The starting design is a 63-residue, three-helix minibinder that lies against a mostly helical face of glycerol dehydrogenase from Euryarchaeota.

Target sequence: MEGAGRIFAGEYSGARYARADLAGESPALITPGGMVCRLLFVAGTLTEKAIPGGETVYARVADPTGVFEIRNIRPDAGLKAALSSIEIPSFVTVVGYARITTNDDEPVPYLELIDLKEVDRTTRDSWIIRTSELTIERLSRMKEALASGKGSPEVLCAMSQFNTSTASVGMLADMVSRGLEQVAERSLPGERGAEIREKVLSIIRDSAGKRGVPFDELVTLAGKAGIPETMVRDVVRVLLEEDECYQPARDVFKPL

Starting binder: MKTKEEKKEEKEFKEIAEIFAPVFKRLQKISDSGNGSAGSLILRLMENFSPSFIKAFRKVKKK

Predicted starting complex, target first:
Amino acid sequence: MEGAGRIFAGEYSGARYARADLAGESPALITPGGMVCRLLFVAGTLTEKAIPGGETVYARVADPTGVFEIRNIRPDAGLKAALSSIEIPSFVTVVGYARITTNDDEPVPYLELIDLKEVDRTTRDSWIIRTSELTIERLSRMKEALASGKGSPEVLCAMSQFNTSTASVGMLADMVSRGLEQVAERSLPGERGAEIREKVLSIIRDSAGKRGVPFDELVTLAGKAGIPETMVRDVVRVLLEEDECYQPARDVFKPL
Amino acid sequence: MKTKEEKKEEKEFKEIAEIFAPVFKRLQKISDSGNGSAGSLILRLMENFSPSFIKAFRKVKKK
């Protein structure tokens, strides 16, 4: 459960070393939106890549809100091969460590590359929606903290360090809105996706028992509600990504 | 006549509505187009956020 954090580039660009002591063995980066950044999972368009001299990876990954600077000083052969095989531009996901330079008097947050994978637009859009949710949650906590003076250590640290105001929360909310503008509006044609999603999830909850529900059975039950197999497949993928269900065995699903 | 606490609560609601209205409008549009992830996010907003946030979201829907 110490998983990778999700953050928009527009927020990550403001990351700085936290001035307050936040739990951990090393100095932490913190953002204006109150996120402590250590291990990150981001998505966007790979727009630039270079491996000068075969030693150092440089790349840029653009999401709807800005650009992630990507670096790795000593990449292994697998990482170099993966990067070399991806055409530009392509949608990618990146796992990396949050880092910051102190060169040239201007700090530059970047990601130390661990993994990079080419993905499709559906994956990129799902990342945007989930990142929006997590960002809205942090912004709502910051707004509450502005009113009450109470909040988590990371929220209070960010508020003090970045002089958080109602206006600055608003700027980050606008960033989220810009990110969402890039999401395709026709992911699930003909019906509200929430209704279909909740129906599939309810079928999983009602039918899983101790061993889970097999995919073929899920398709059959959903089909009785008018949900075609392709939609079931898409919804289950979303539910797994959102941690609403899991696979205890191949092609078997249980609620979380 | 409104109390000091009632004026504070009304100001808070108005600020939240101004800040998040563009986000709420976009989320609703994506959900209405059939996006299951956006629909699930809206449901979690209605379940987990403060009354002021829920009220602001509902005001956007009525427009």

Binder helix 1 lays Ile19, Phe20, Val23, Leu27 and Ile30 along a largely nonpolar target strip that includes Ile136, Ala173 and Leu180, with salt bridges to Lys143 and Glu185 at either end. Helix 2 meets the target's Ile129 and Glu133, while the following loop and helix 3 reach Glu137 and Ser140. Throughout, residues numbered above 100 are the target's and the rest are the binder's.

All structures, and every verdict on binding, come from computation rather than experiment. Each candidate is built on and compared with the best design so far, called the parent.

## Candidate 1: positions 12, 27 and 43

What does Glu12→Gln + Leu27→Ala + Leu43→Phe do across helices 1 and 2?

Prediction: It greatly destabilizes the complex, and no reliable binding arrangement emerges. In the parent, Glu12 forms a salt bridge with Lys143, Leu27 rests on Leu180, and Leu43 has no lasting target contact. Losing charge or nonpolar bulk could hurt, but the three effects cannot be separated.

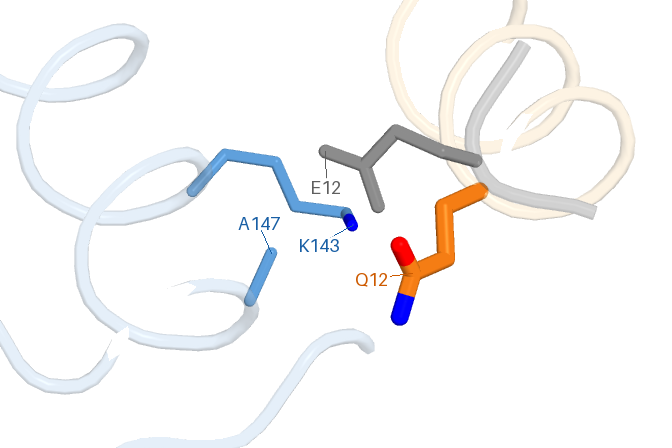
Glu12→Gln is overlaid on the parent's pose near Lys143 and Ala147, with the old side chain gray, the new one orange and target residues blue. The close-ups each come from a single predicted structure, whose polar contacts are dashed; a bond that most other predictions lack is treated as absent in the text.

## Candidate 2: position 20

What happens when Phe20→Tyr adds a hydroxyl in helix 1?

Prediction: The complex becomes much less stable. Tyrosine keeps phenylalanine's contacts with Leu139 and Ala173, reaches Ile136 and hydrogen-bonds to the Ser140 backbone. However, the binder shifts, separating Glu12 from Lys143 and Lys29 from Glu185. Accommodating a polar group here may cost more than the new bond returns.

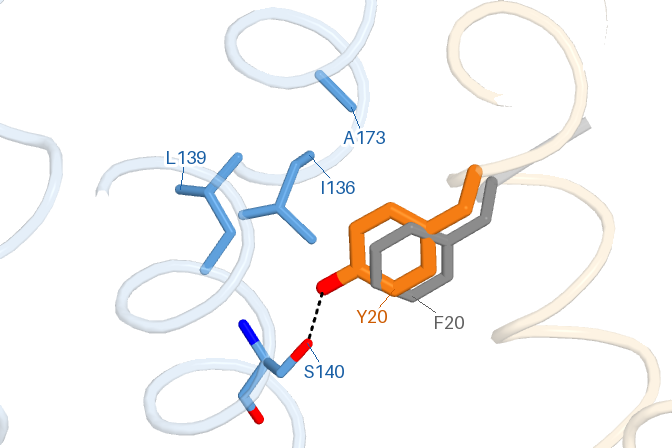
Phe20→Tyr appears among Ile136, Leu139, Ser140 and Ala173, with the parent overlaid on the new pose.

## Candidate 3: positions 23, 40 and 44

How does Val23→Ala + Ser40→Lys + Arg44→Glu fare in helices 1 and 2?

Prediction: Strong destabilization follows. Valine touches Ile136, Ala173, Val176 and Ser177, whereas alanine reaches only Ser177. Position 40 loses its hydrogen bond to Arg197. Arg44's salt bridges to Glu133 and Glu242 give way to a negative charge beside Glu133, and the binder moves. Both thinner packing and repulsion are plausible causes.

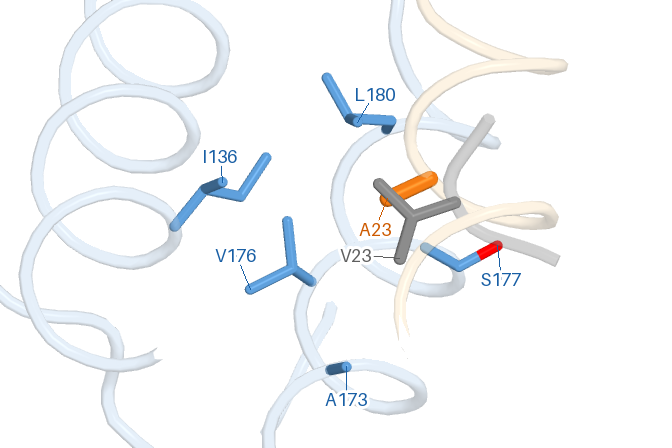
Val23→Ala is shown with Ile136, Ala173, Val176, Ser177 and Leu180.

## Candidate 4: positions 22, 36 and 53

What about one mutation in each helix, Pro22→Leu + Gly36→Met + Phe53→Asn?

Prediction: The set sharply destabilizes the complex, leaving the binder's placement uncertain. In the parent, Pro22 only grazes Asp174 and Ser177, Gly36 brushes Arg197, and Phe53 lies against Ser140. Added bulk or the missing aromatic ring might be responsible, but the contacts cannot settle this.

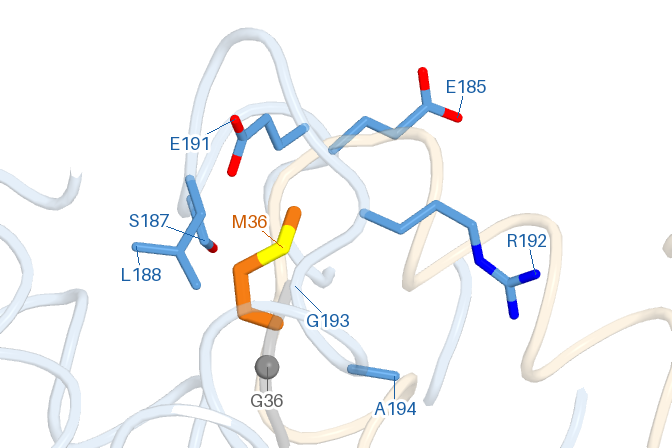
Gly36→Met is overlaid on the parent's pose near Glu185, Leu188 and Arg192.

## Candidate 5: position 15

How does the complex respond to Glu15→Pro in helix 1?

Prediction: It is heavily destabilized. Glutamate leans on Lys143 and pairs with its charge, while proline makes no lasting contact. The binder shifts and Glu12 also loses its bridge to Lys143, although Ile16 and Phe20 gain contacts. Proline lacks a backbone amide hydrogen, so it may disturb the helix as well.

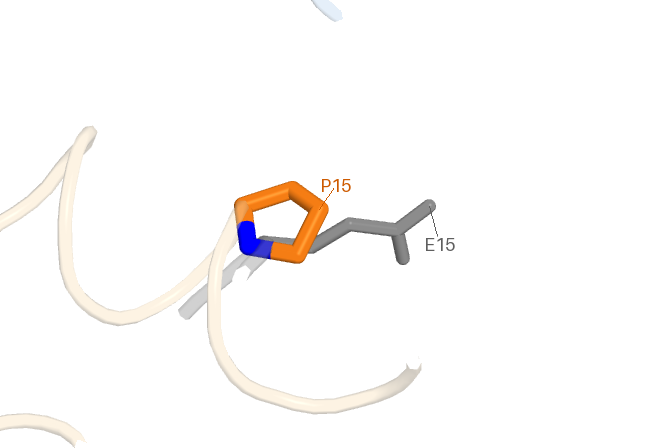
Glu15→Pro is shown with the parent overlaid on the new pose and no target residue close enough to draw.

## Candidate 6: positions 27, 31 and 39

What follows from Leu27→Val + Ser31→Gln + Gly39→Tyr in helices 1 and 2?

Prediction: Stability drops steeply, and the binder cannot be placed reliably. Of the three original residues, only Leu27 steadily touches the target, at Leu180. The shorter valine may weaken that contact, or tyrosine may crowd a spot that glycine leaves open.

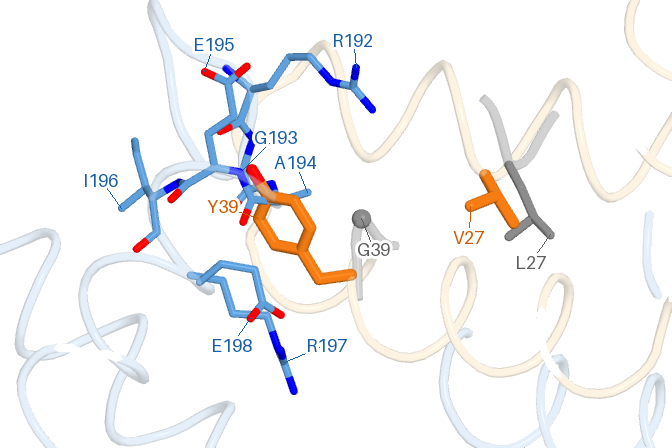
Leu27→Val + Gly39→Tyr is overlaid on the parent's pose beside the target stretch from Arg192 to Glu198.

## Candidate 7: position 40

What happens when Ser40→Ala removes a hydroxyl from helix 2?

Prediction: Stability is essentially unchanged. Serine's hydrogen bond to Arg197 disappears, alanine finds no lasting partner, and the binder shifts. The bond probably contributes little, as is common when water can satisfy both groups. The starting design remains the parent.

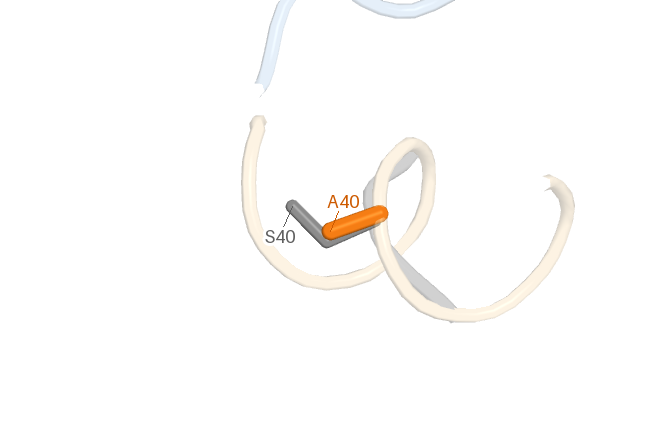
Ser40→Ala is shown with the parent overlaid on the new pose and no target residue within drawing range.

## Candidate 8: position 37

What does Ser37→Gln do in helix 2?

Prediction: It stabilizes the complex. Serine touches only Ile129. Glutamine keeps that contact, rests against Ser126 and hydrogen-bonds to both its side chain and its backbone. The longer side chain seems to bring an amide to partners that serine cannot reach. This candidate becomes the parent.

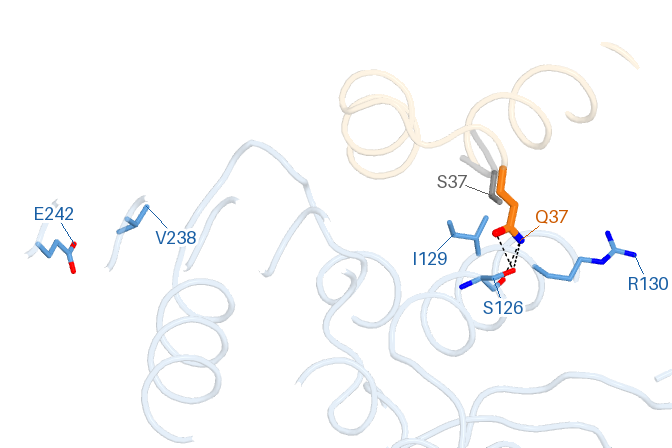
Ser37→Gln is shown with Ser126, Ile129, Arg130, Val238 and Glu242.

## Candidate 9: position 26

How does Arg26→Gln, which removes a charge from helix 1, play out?

Prediction: The complex is about as stable as before. Glutamine gives up the salt bridge to Glu185 but still lies across Leu180 and Glu181. Elsewhere, Glu15 loses its packing against Lys143, while the Pro22 backbone gains a hydrogen bond to Ser177, which may offset the losses. The parent keeps Arg26.

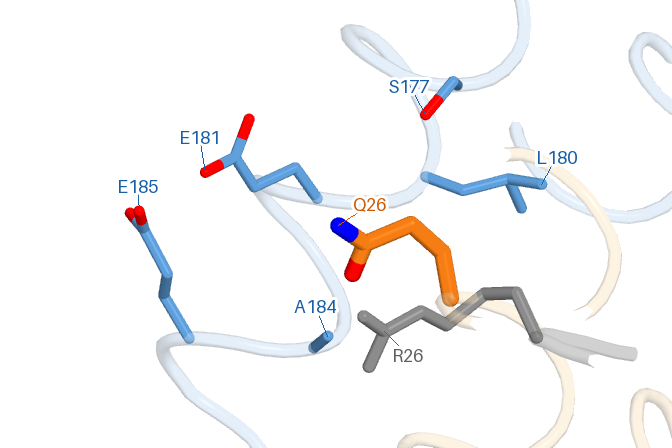
Arg26→Gln appears beside Ser177, Leu180, Glu181 and Glu185.

## Candidate 10: position 20

What is the effect of Phe20→Ala in helix 1?

Prediction: This mutation severely destabilizes the complex, and no dependable pose is found. A methyl group is too small to replace the ring that meets Leu139 and Ala173, which suggests that Phe20 anchors the helix on the nonpolar strip.

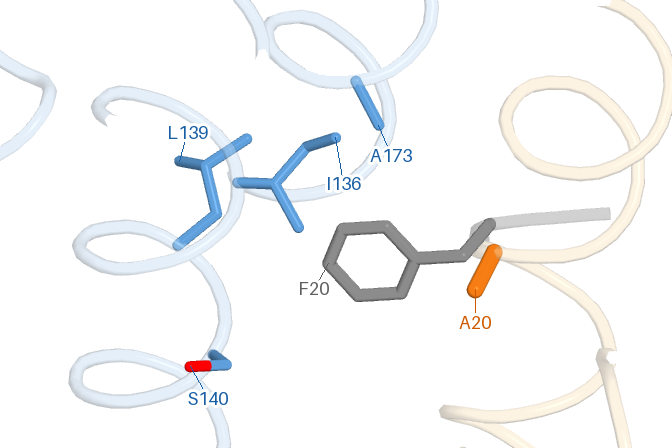
Phe20→Ala is overlaid on the parent's pose among Ile136, Leu139, Ser140 and Ala173.

## Candidate 11: position 30

What comes of Ile30→Leu, late in helix 1?

Prediction: The effect on stability is roughly neutral. Isoleucine touches Leu180 and Val183, and leucine keeps only Val183. The site appears to accept either branching pattern in a nonpolar side chain of this size. The parent retains Ile30.

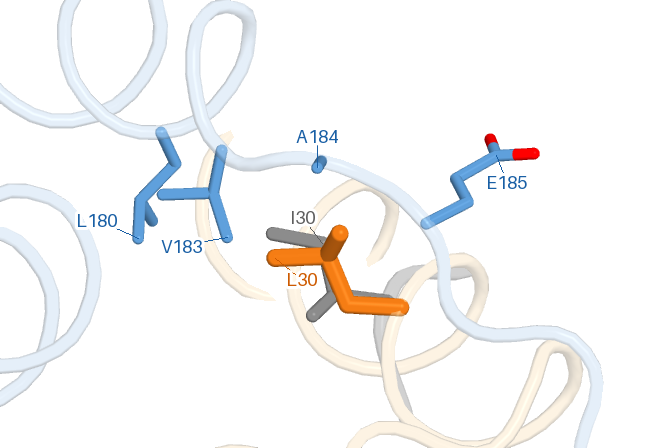
Ile30→Leu is shown near Leu180, Val183 and Glu185, with the parent overlaid on the new pose.

## Candidate 12: position 49

How does Phe49→His fare in the loop between helices 2 and 3?

Prediction: The complex is stabilized. Phenylalanine's packing against Ile136 and Glu137 is exchanged for a hydrogen bond from histidine to Ser140. A smaller, polar ring may better suit a spot bordered by glutamate and serine. His49 joins Gln37 in the parent.

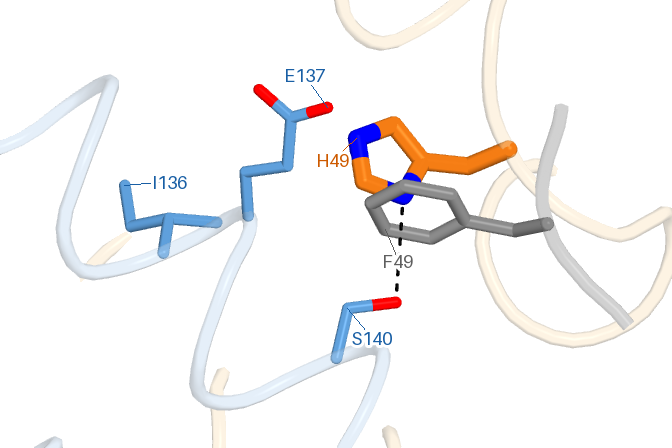
Phe49→His is shown with Ile136, Glu137 and Ser140.

## Candidate 13: positions 20, 30 and 48

What does Phe20→Leu + Ile30→Leu + Asn48→Gly do in helix 1 and that loop?

Prediction: It destabilizes the complex. Leu20 touches Ile136 in place of Leu139 and Ala173, Leu30 trades Leu180 for Glu185, and position 48 stays clear of the target. Some contacts form early in helix 1, but Arg26 loses its salt bridge. Since Ile30→Leu alone is neutral in an earlier parent, the lost ring or a more flexible loop is the likelier cause.

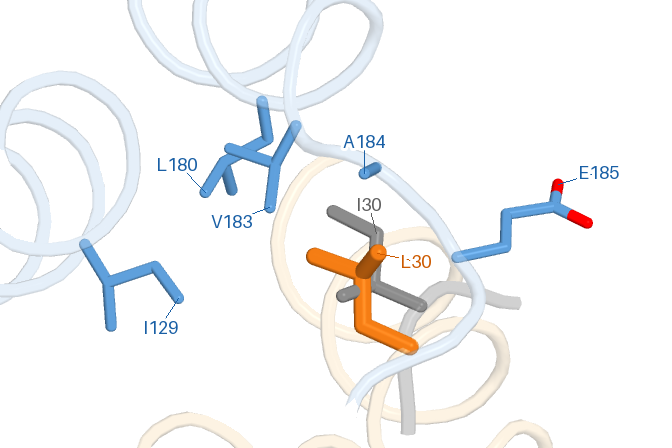
Ile30→Leu appears with Ile129, Leu180, Val183 and Glu185.

## Candidate 14: positions 20, 26 and 49

And Phe20→Val + Arg26→Lys + His49→Tyr, in the same helix and loop?

Prediction: The complex is far less stable. Val20 has no lasting hold on the target, Lys26 bridges to Glu181 instead of Glu185, and Tyr49 preserves the hydrogen bond to Ser140. Glu12, Ile19 and Val23 each lose a contact too. The loss of Phe20 fits the earlier pattern, though it is not isolated here.

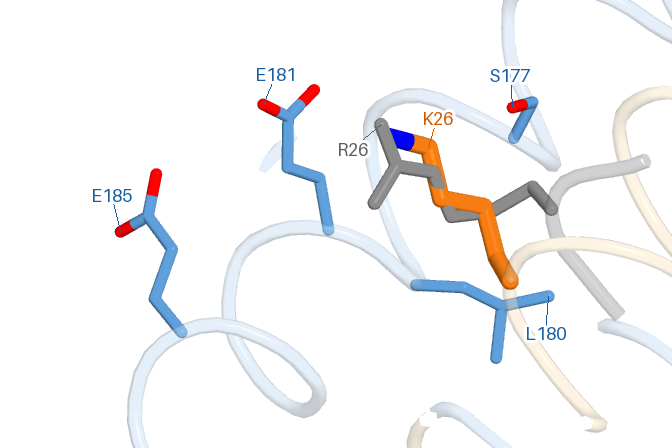
Arg26→Lys is shown with Ser177, Leu180, Glu181 and Glu185.

## Candidate 15: positions 28, 30 and 41

What results from Gln28→Ile + Ile30→Leu + Leu41→Val in helices 1 and 2?

Prediction: Together they stabilize the complex. Position 28 has no lasting target contact before or after. Leu30 keeps Val183 and trades Leu180 for Glu185, while Val41 keeps Glu133 and releases Ile129. The binder resettles, bringing Phe20 onto Ile136 and giving Arg26 hydrogen bonds to the backbone of Leu180 and Glu181. That fit may explain the gain, but no single mutation can be credited. All three enter the parent.

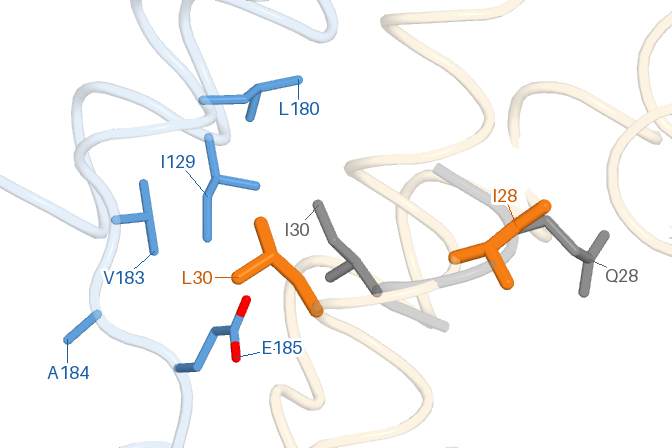
Gln28→Ile + Ile30→Leu is shown with Ile129, Leu180, Val183 and Glu185.

## Candidate 16: positions 26, 42 and 52

How does Arg26→Gln + Ile42→Thr + Ser52→Ala fare across the three helices?

Prediction: The combination destabilizes the complex. Gln26 lies against Ser177, Leu180 and Glu181 but lacks arginine's salt bridge to Glu185 and its hydrogen bonds to the target backbone. Ile19 and Leu30 also lose contacts, though others form. Arg26→Gln alone is neutral in an earlier parent, so arginine may matter more in this pose. Alternatively, positions 42 and 52, which stay clear of the target, may act through the binder's fold. The parent stands.

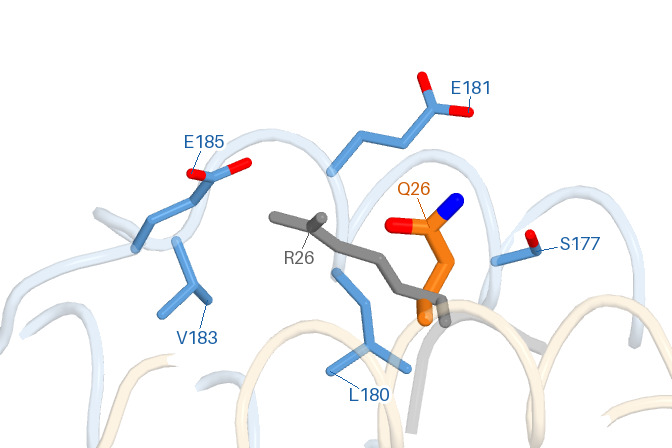
Arg26→Gln is shown with Ser177, Leu180, Glu181, Val183 and Glu185.

## The resulting design

Candidate 15 is the best overall, carrying Gln28→Ile + Ile30→Leu + Ser37→Gln + Leu41→Val + Phe49→His. These mutations are predicted to stabilize the complex greatly relative to the start, and the interface is modelled with confidence.

Final binder: MKTKEEKKEEKEFKEIAEIFAPVFKRLIKLSDSGNGQAGSVILRLMENHSPSFIKAFRKVKKK

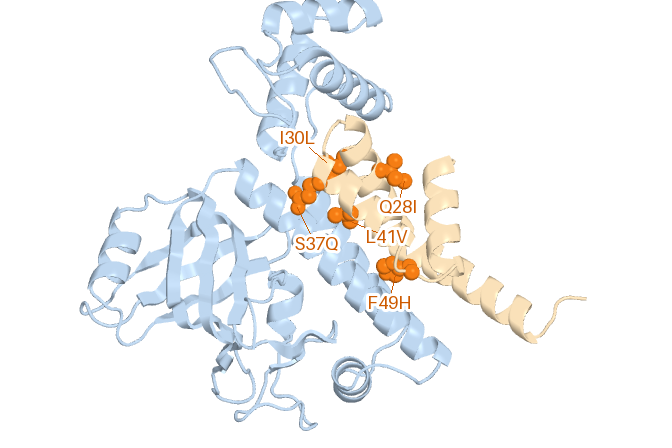
The whole final complex shows the target in pale blue, the binder in pale orange and the side chains that differ from the start as orange spheres.

## What this target wants

The predictions favor a nonpolar face on helix 1, built from Ile19, Phe20, Val23, Leu27 and leucine or isoleucine at position 30. Phe20 has the clearest support, since every candidate replacing it fares worse. Complementary charges flank this face, with Glu12 and Glu15 at Lys143 and Arg26 at Glu185, while Arg44 pairs with Glu133.

Around that core, the predictions favor polar side chains that reach a partner: glutamine at 37 for Ser126, and histidine at 49, which bonds to Ser140 at first and to Glu137 in the final model. An extra hydrogen bond is no guarantee, as Tyr20 shows. The predictions argue against shrinking Phe20 or adding a hydroxyl to it, and against proline at 15. More tentatively, because the mutations come in groups, they disfavor smaller side chains at 23 and 27 and a negative charge at 44.